# Substitutions in a nanobody against a Parvibium lacunae tautomerase family protein

A glutamate on a helix stood out at this site on the target, a tautomerase family protein from Parvibium lacunae. It lay between small alanines and a run of long polar side chains, facing the nanobody's CDR2.

Target: MMMALVRVDFHESRPPDFQEKIGEIITQVMREVLKVPDAENYVIAEAHSHTAVCHQPGVLDDAQRAQIVFIQITLNQGRTTDLKQAFYAELKQRMQEQLGVSTSAIYINLVEVDRANWAFA

Starting nanobody: QVQLQESGGGLVQAGGSLRLSCAASGSISDSDIVGWYRQAPGKQREFVAISGNRLRYEAGSVKGRFTISRDNAKNTVYLQMNSLEPEDTAVYYCNVDINEKEYWGQGTQVTVSA

Here is the predicted structure of the unmutated complex.
């Protein structure tokens, strides 16, 4: 079982179809690079108001807050560092090319877990 | 339905070179992901090289020595392997993802003698 859970969080100023498009891109790259089947990949993409991104004053200005895209992926452990680096680079490149997202605004976190940490019906 | 046919494997002395080829029975476009993986005896299959949308990725153990390329007009993926080491001994598999469906070749044996 190659289960994955994905959270994508971004600013509400993104275009109306952004959440569908980014979900499709993430799922595709996870399948192609990380070998996570579509049927085992669950993505929640959510737009947030400006004030939802809480940060120290002077660290992010309003334009930077509007541009940030957070991507957190929980998946099983066992992938090499080199493969993870390939995944980050490919995903960022496609988001820039297909969605116009600056790669410096993309934050990706992989949370690797043991297979025993999942419970399904 | 796409079929993949690998060739170019064999026995080679350390320091030598080999070029693996993978001919696909269907069309490969620039947006399709192609790659090479390998499996040594008693080990898990591991990533060797991937040609992404715009960029190429190589495992650290082969960086600078192996180069993935493709000729989409011939529906063929290549792996140029230089400066081969005994640790490169494995079955090498071609992998493509076309129209959201993943295809694997049968594998070709590469054996590097000391």

Every structure and outcome here reflects a computed view of the interface, not a bench measurement. Numbering is sequential along each chain, with no antibody scheme. All substitutions were in the binder, each made on the best design so far, called the template.

## N53R and E100K

Change: N53R with E100K. Predicted effect on the binder's hold: tighter. In CDR2, N53 had hydrogen-bonded to target E90 and E97, whereas R53 lay against target R94 despite their like charges. In CDR3, K100 kept its predecessor's contact with target R31 and removed a negative charge near target D38. That relief may have helped, but neither substitution was isolated. Both entered the template.

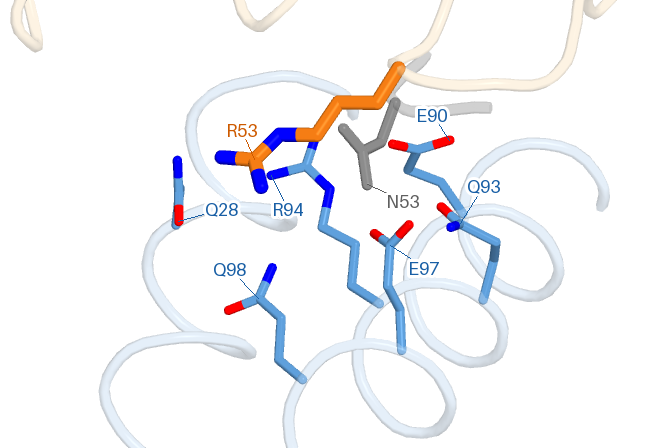
N53R near target E90, R94 and E97, with the old side chain gray, the new one orange and target residues blue. In every panel, a dashed line is a polar contact in that particular model; the text counts only contacts that most of the models share.

## G52V and Y57H

Let's talk about G52V with Y57H. The pair was predicted to hurt binding badly. In CDR2, G52 had grazed target E90, while Y57 had covered target A86, A89 and E90 and hydrogen-bonded to that glutamate's backbone and side chain. The mutant could not be placed reliably, and the template stayed.

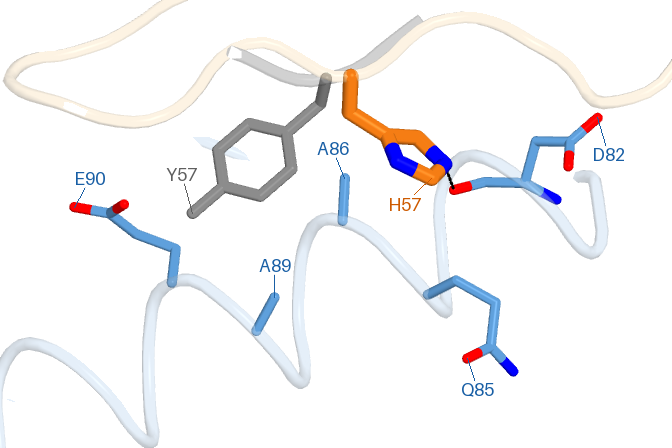
Y57H beside target A86, A89 and E90.

## G52T

Engineered into the template, G52T greatly loosened modelled binding. No dependable complex emerged. With glycine already brushing target E90, a branched side chain may have crowded the spot or altered the loop's backbone.

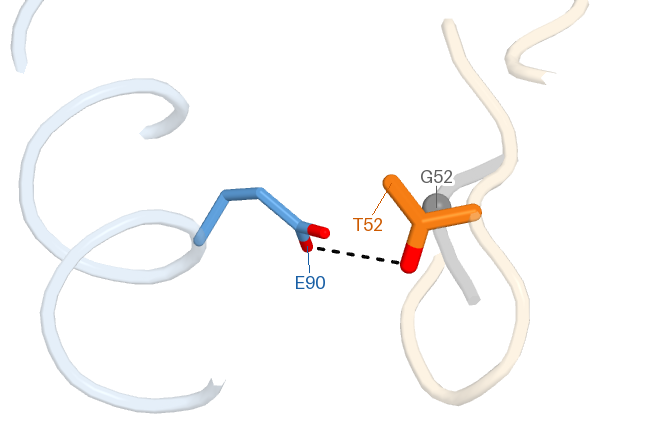
G52T next to target E90.

## I33R and Y57S

Change: I33R with Y57S. Expected hold on the target: far looser. I33, in CDR1, had rested against target E32. Arginine might complement that acid, but serine removed the ring covering the target's alanines. The docking was uncertain, and the blame could not be divided.

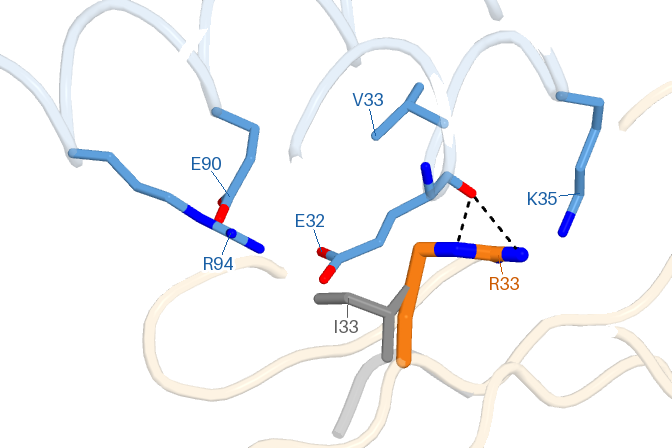
I33R among target E32, V33 and R94.

## R53E and Y57W

Consider R53E with Y57W. Together they severely hurt predicted binding. Glutamate looked like a natural partner for target R94, and tryptophan kept an aromatic ring, yet no convincing arrangement formed. Tryptophan's bulk and missing hydroxyl may have suited target E90 poorly.

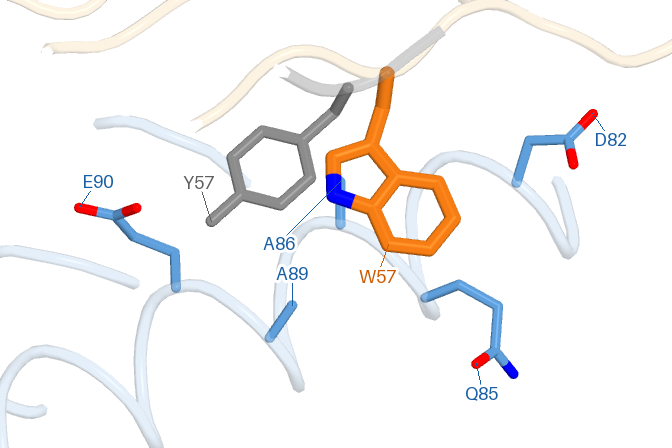
Y57W beside target A86, A89 and E90.

## Y57H

Introduced alone, Y57H sharply loosened computed binding. The binder lost its defined placement, with no need for the G52V that had accompanied it earlier. Histidine is shorter than tyrosine and probably could not both cover target A86 and A89 and bond to target E90.

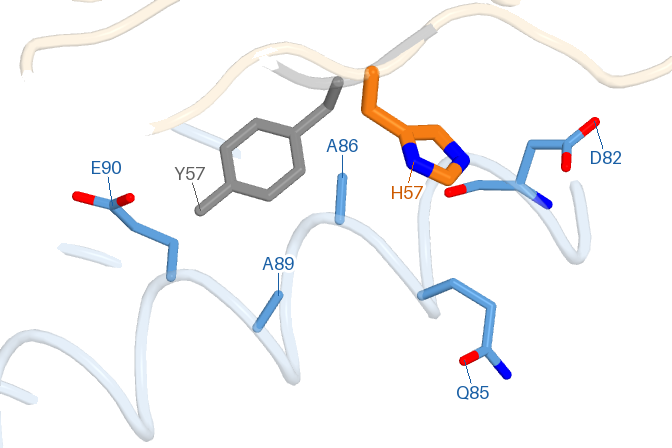
Y57H with target D82, A86, A89 and E90.

## I33L and Y57L

Change: I33L with Y57L. Modelled grip: much looser. Leucine kept position 33 hydrophobic, but at 57 it offered neither a flat ring for the target's alanines nor a hydroxyl for target E90. That seemed the likelier cause, though the model gave no trustworthy contacts to check.

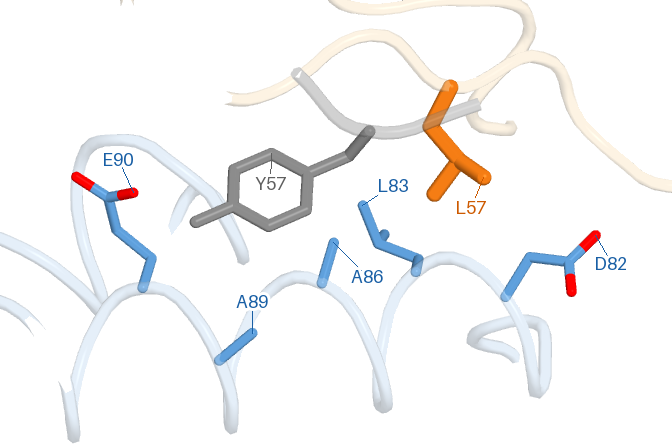
Y57L near target L83, A86 and E90.

## G52Q and Y57F

Let's look at G52Q with Y57F. They were predicted to hurt binding heavily. Phenylalanine kept the ring but lacked a hydroxyl to offer target E90, and the complex became uncertain. Since glutamine also replaced the glycine beside that residue, this was no clean test of the hydroxyl.

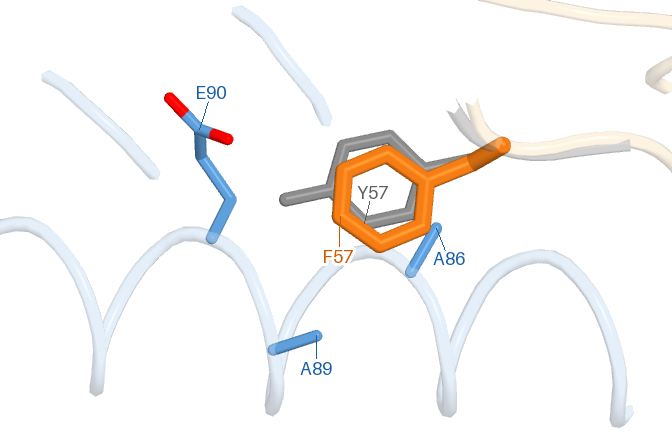
Y57F laid onto the template's pose, with target A86, A89 and E90.

## R54H

Built into the template, R54H greatly weakened expected binding. R54, in CDR2, had lain along target Q93 and E97, forming a salt bridge with the latter. The mutant had no reliable placement, plausibly because a short, mostly neutral histidine could not sustain that bridge.

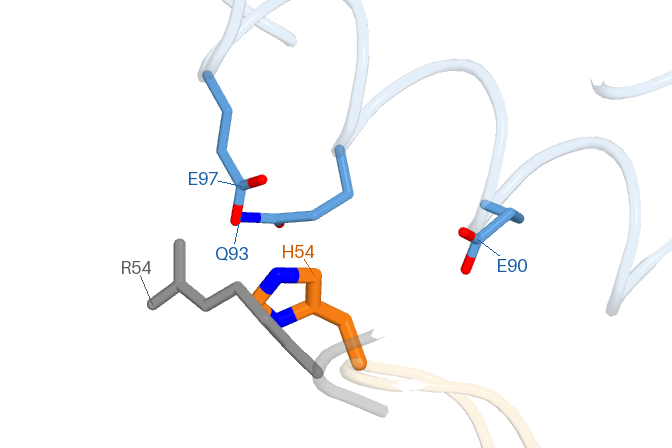
R54H facing target Q93 and E97.

## I50F and G52K

Change: I50F with G52K. Predicted hold: far looser. These CDR2 positions had made only glancing contacts, I50 with target V33 and L83, and G52 with target E90. Enlarging both may have prevented close approach, but the model was too uncertain to show it.

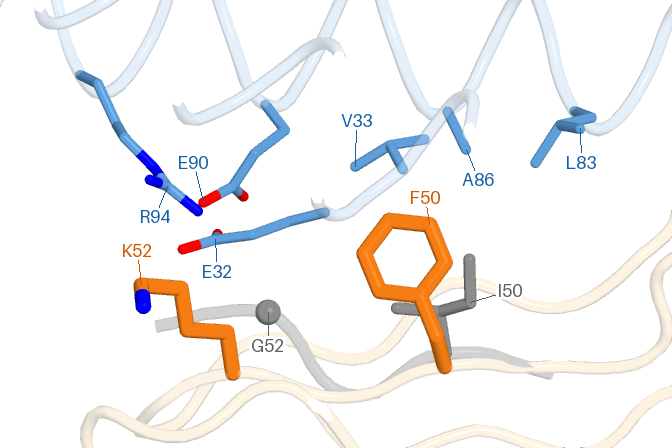
I50F and G52K near target V33, L83 and E90.

## R53K

Let's talk about R53K. It hurt modelled binding badly. R53 had leaned against target R94, and lysine left no credible complex despite carrying the same charge. Arginines can stack their flat guanidinium groups, so shape may have mattered here.

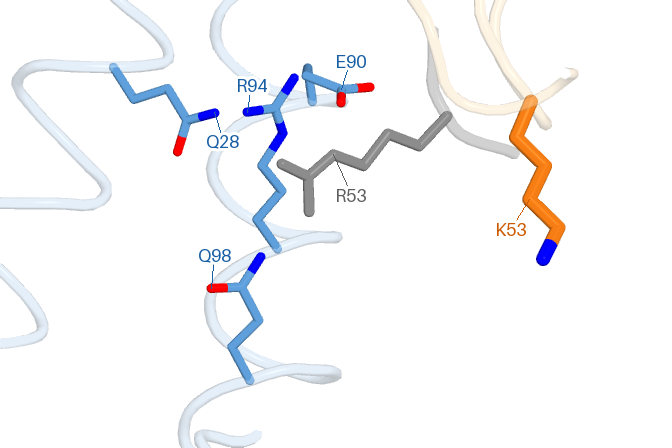
R53K near target E90, R94 and Q98.

## R54N and K100D

Engineered in together, R54N and K100D greatly loosened predicted binding. Asparagine gave up the charge that had paired with target E97, while aspartate returned an acid to the position near target R31 and D38. Either could have contributed, and no clear docking remained to distinguish them.

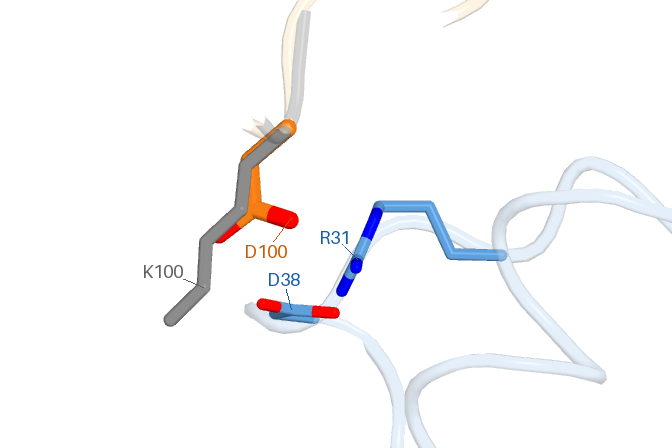
K100D overlaid on the template's pose, with target R31 and D38.

## Y57D and A59P

Change: Y57D with A59P. Computed hold: much looser. Aspartate replaced the ring with a charge likely to repel target E90. Proline may also have strained CDR2 where A59 had skimmed target D82. The new contacts could not be read with confidence.

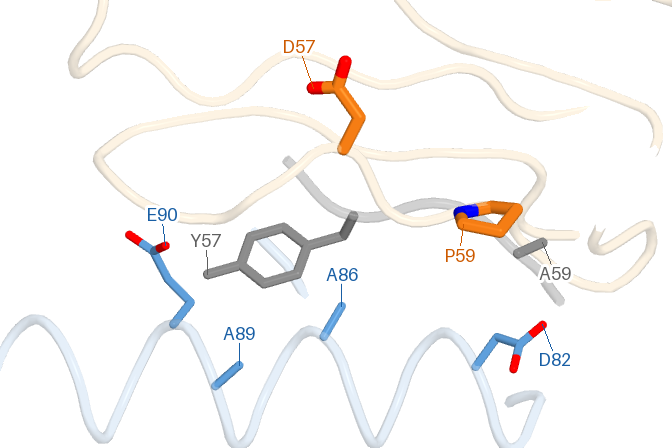
Y57D and A59P opposite target D82, A86 and E90.

## I33T and E58Y

Consider I33T with E58Y. They were predicted to help binding greatly. T33 kept isoleucine's contact with target E32 and added hydrogen bonds to target E32 and R94, suggesting that a small hydroxyl suited this charged patch.

Position 58, in CDR2, had no lasting target contact before or after, though an indirect contribution could not be excluded. Elsewhere, binder W104 came to rest against target K35 as binder E102 lost its packing there. Both substitutions joined the template.

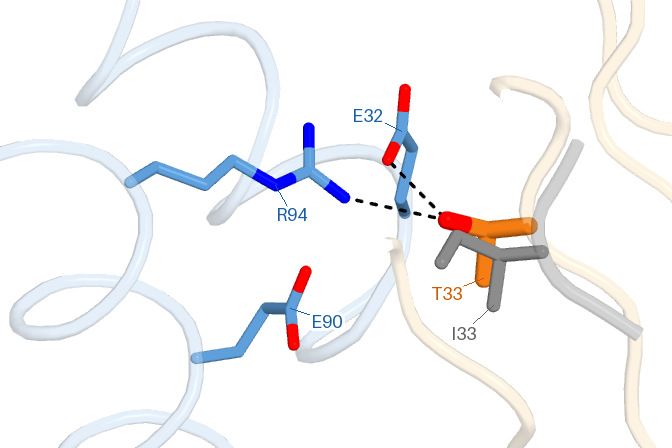
I33T among target E32, E90 and R94.

## D32N

Added to the new template, D32N tightened modelled binding. Neither side chain at this CDR1 position touched the target consistently, so contacts did not explain the gain. Shedding a negative charge against an acid-rich site was one possibility. The substitution was carried forward.

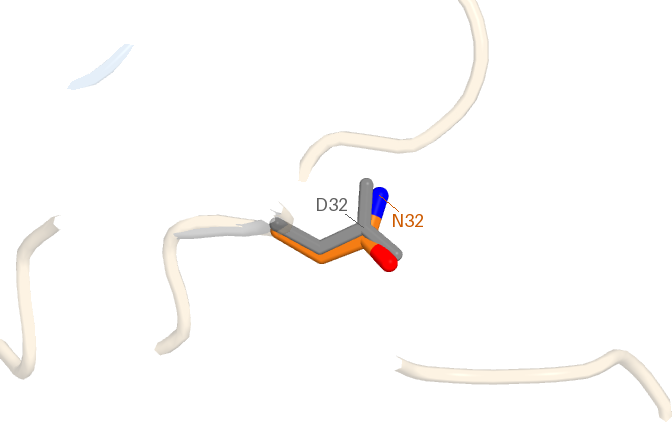
D32N, with no target residue close enough to draw.

## G52R

Change: G52R. Expected hold on the target: looser. Where glycine had only grazed target E90, arginine formed salt bridges with target E90 and E97, but also pressed against the positively charged target R94.

Its binder neighbours lost contacts: T33 its hydrogen bond to target R94, R53 a backbone hydrogen bond to target E90 that was present in this template, and R54 its packing against target Q93. A side chain here apparently disturbed more than it added, and G52 was retained.

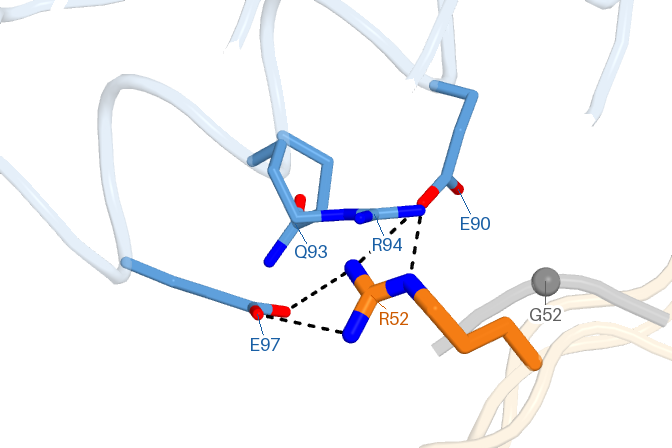
G52R among target E90, Q93, R94 and E97.

## N95D and D97E

Let's talk about N95D with D97E. The pair hurt predicted binding. In CDR3, D95 turned a hydrogen bond with target K35 into a salt bridge. E97 kept the bridge to target R31 and lay against that residue, still close to the acidic target E32, while binder E102 lost its contact with target R31. Crowding of acids may have outweighed the gains, and neither substitution was kept.

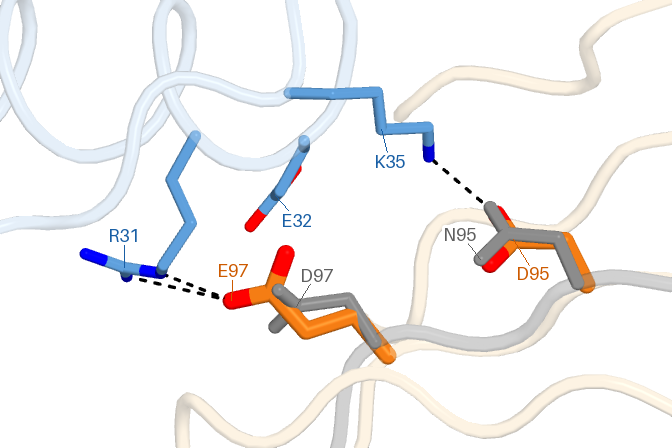
N95D and D97E facing target R31, E32 and K35.

## The design with D32N, I33T, N53R, E58Y and E100K

The best design overall had a confidently modelled interface and was predicted to bind far better than the starting nanobody.

Its sequence: QVQLQESGGGLVQAGGSLRLSCAASGSISDSNTVGWYRQAPGKQREFVAISGRRLRYYAGSVKGRFTISRDNAKNTVYLQMNSLEPEDTAVYYCNVDINKKEYWGQGTQVTVSA

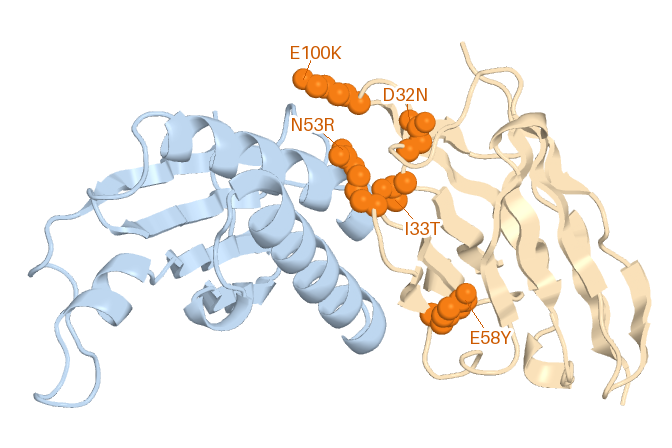
The whole final complex, target pale blue and binder pale orange, with side chains that differ from the start as orange spheres.

## What this target wants from a binder

The predictions favored a closely fitted CDR2: tyrosine at 57 to cover target A86 and A89 and bond to target E90, arginine at 54 to pair with target E97, arginine at 53 beside target R94, and glycine at 52. Each position suffered from a lone substitution. In CDR1 they favored a neutral asparagine at 32, and a threonine at 33 bonding to target E32 and R94, though that threonine arrived together with Y58.

In the favored CDR3, D97 paired with target R31, K100 lay against it, and N95 and E102 engaged target K35. The framework supplied aromatic packing, Y37 and W104 against target K35 and F47 against target D82 and L83, while the backbone of binder G60 bonded to target D82.

The predictions argued against replacing binder Y57, adding bulk at 52, treating lysine as equivalent to arginine at 53, or gaining salt bridges at the expense of neighbouring contacts.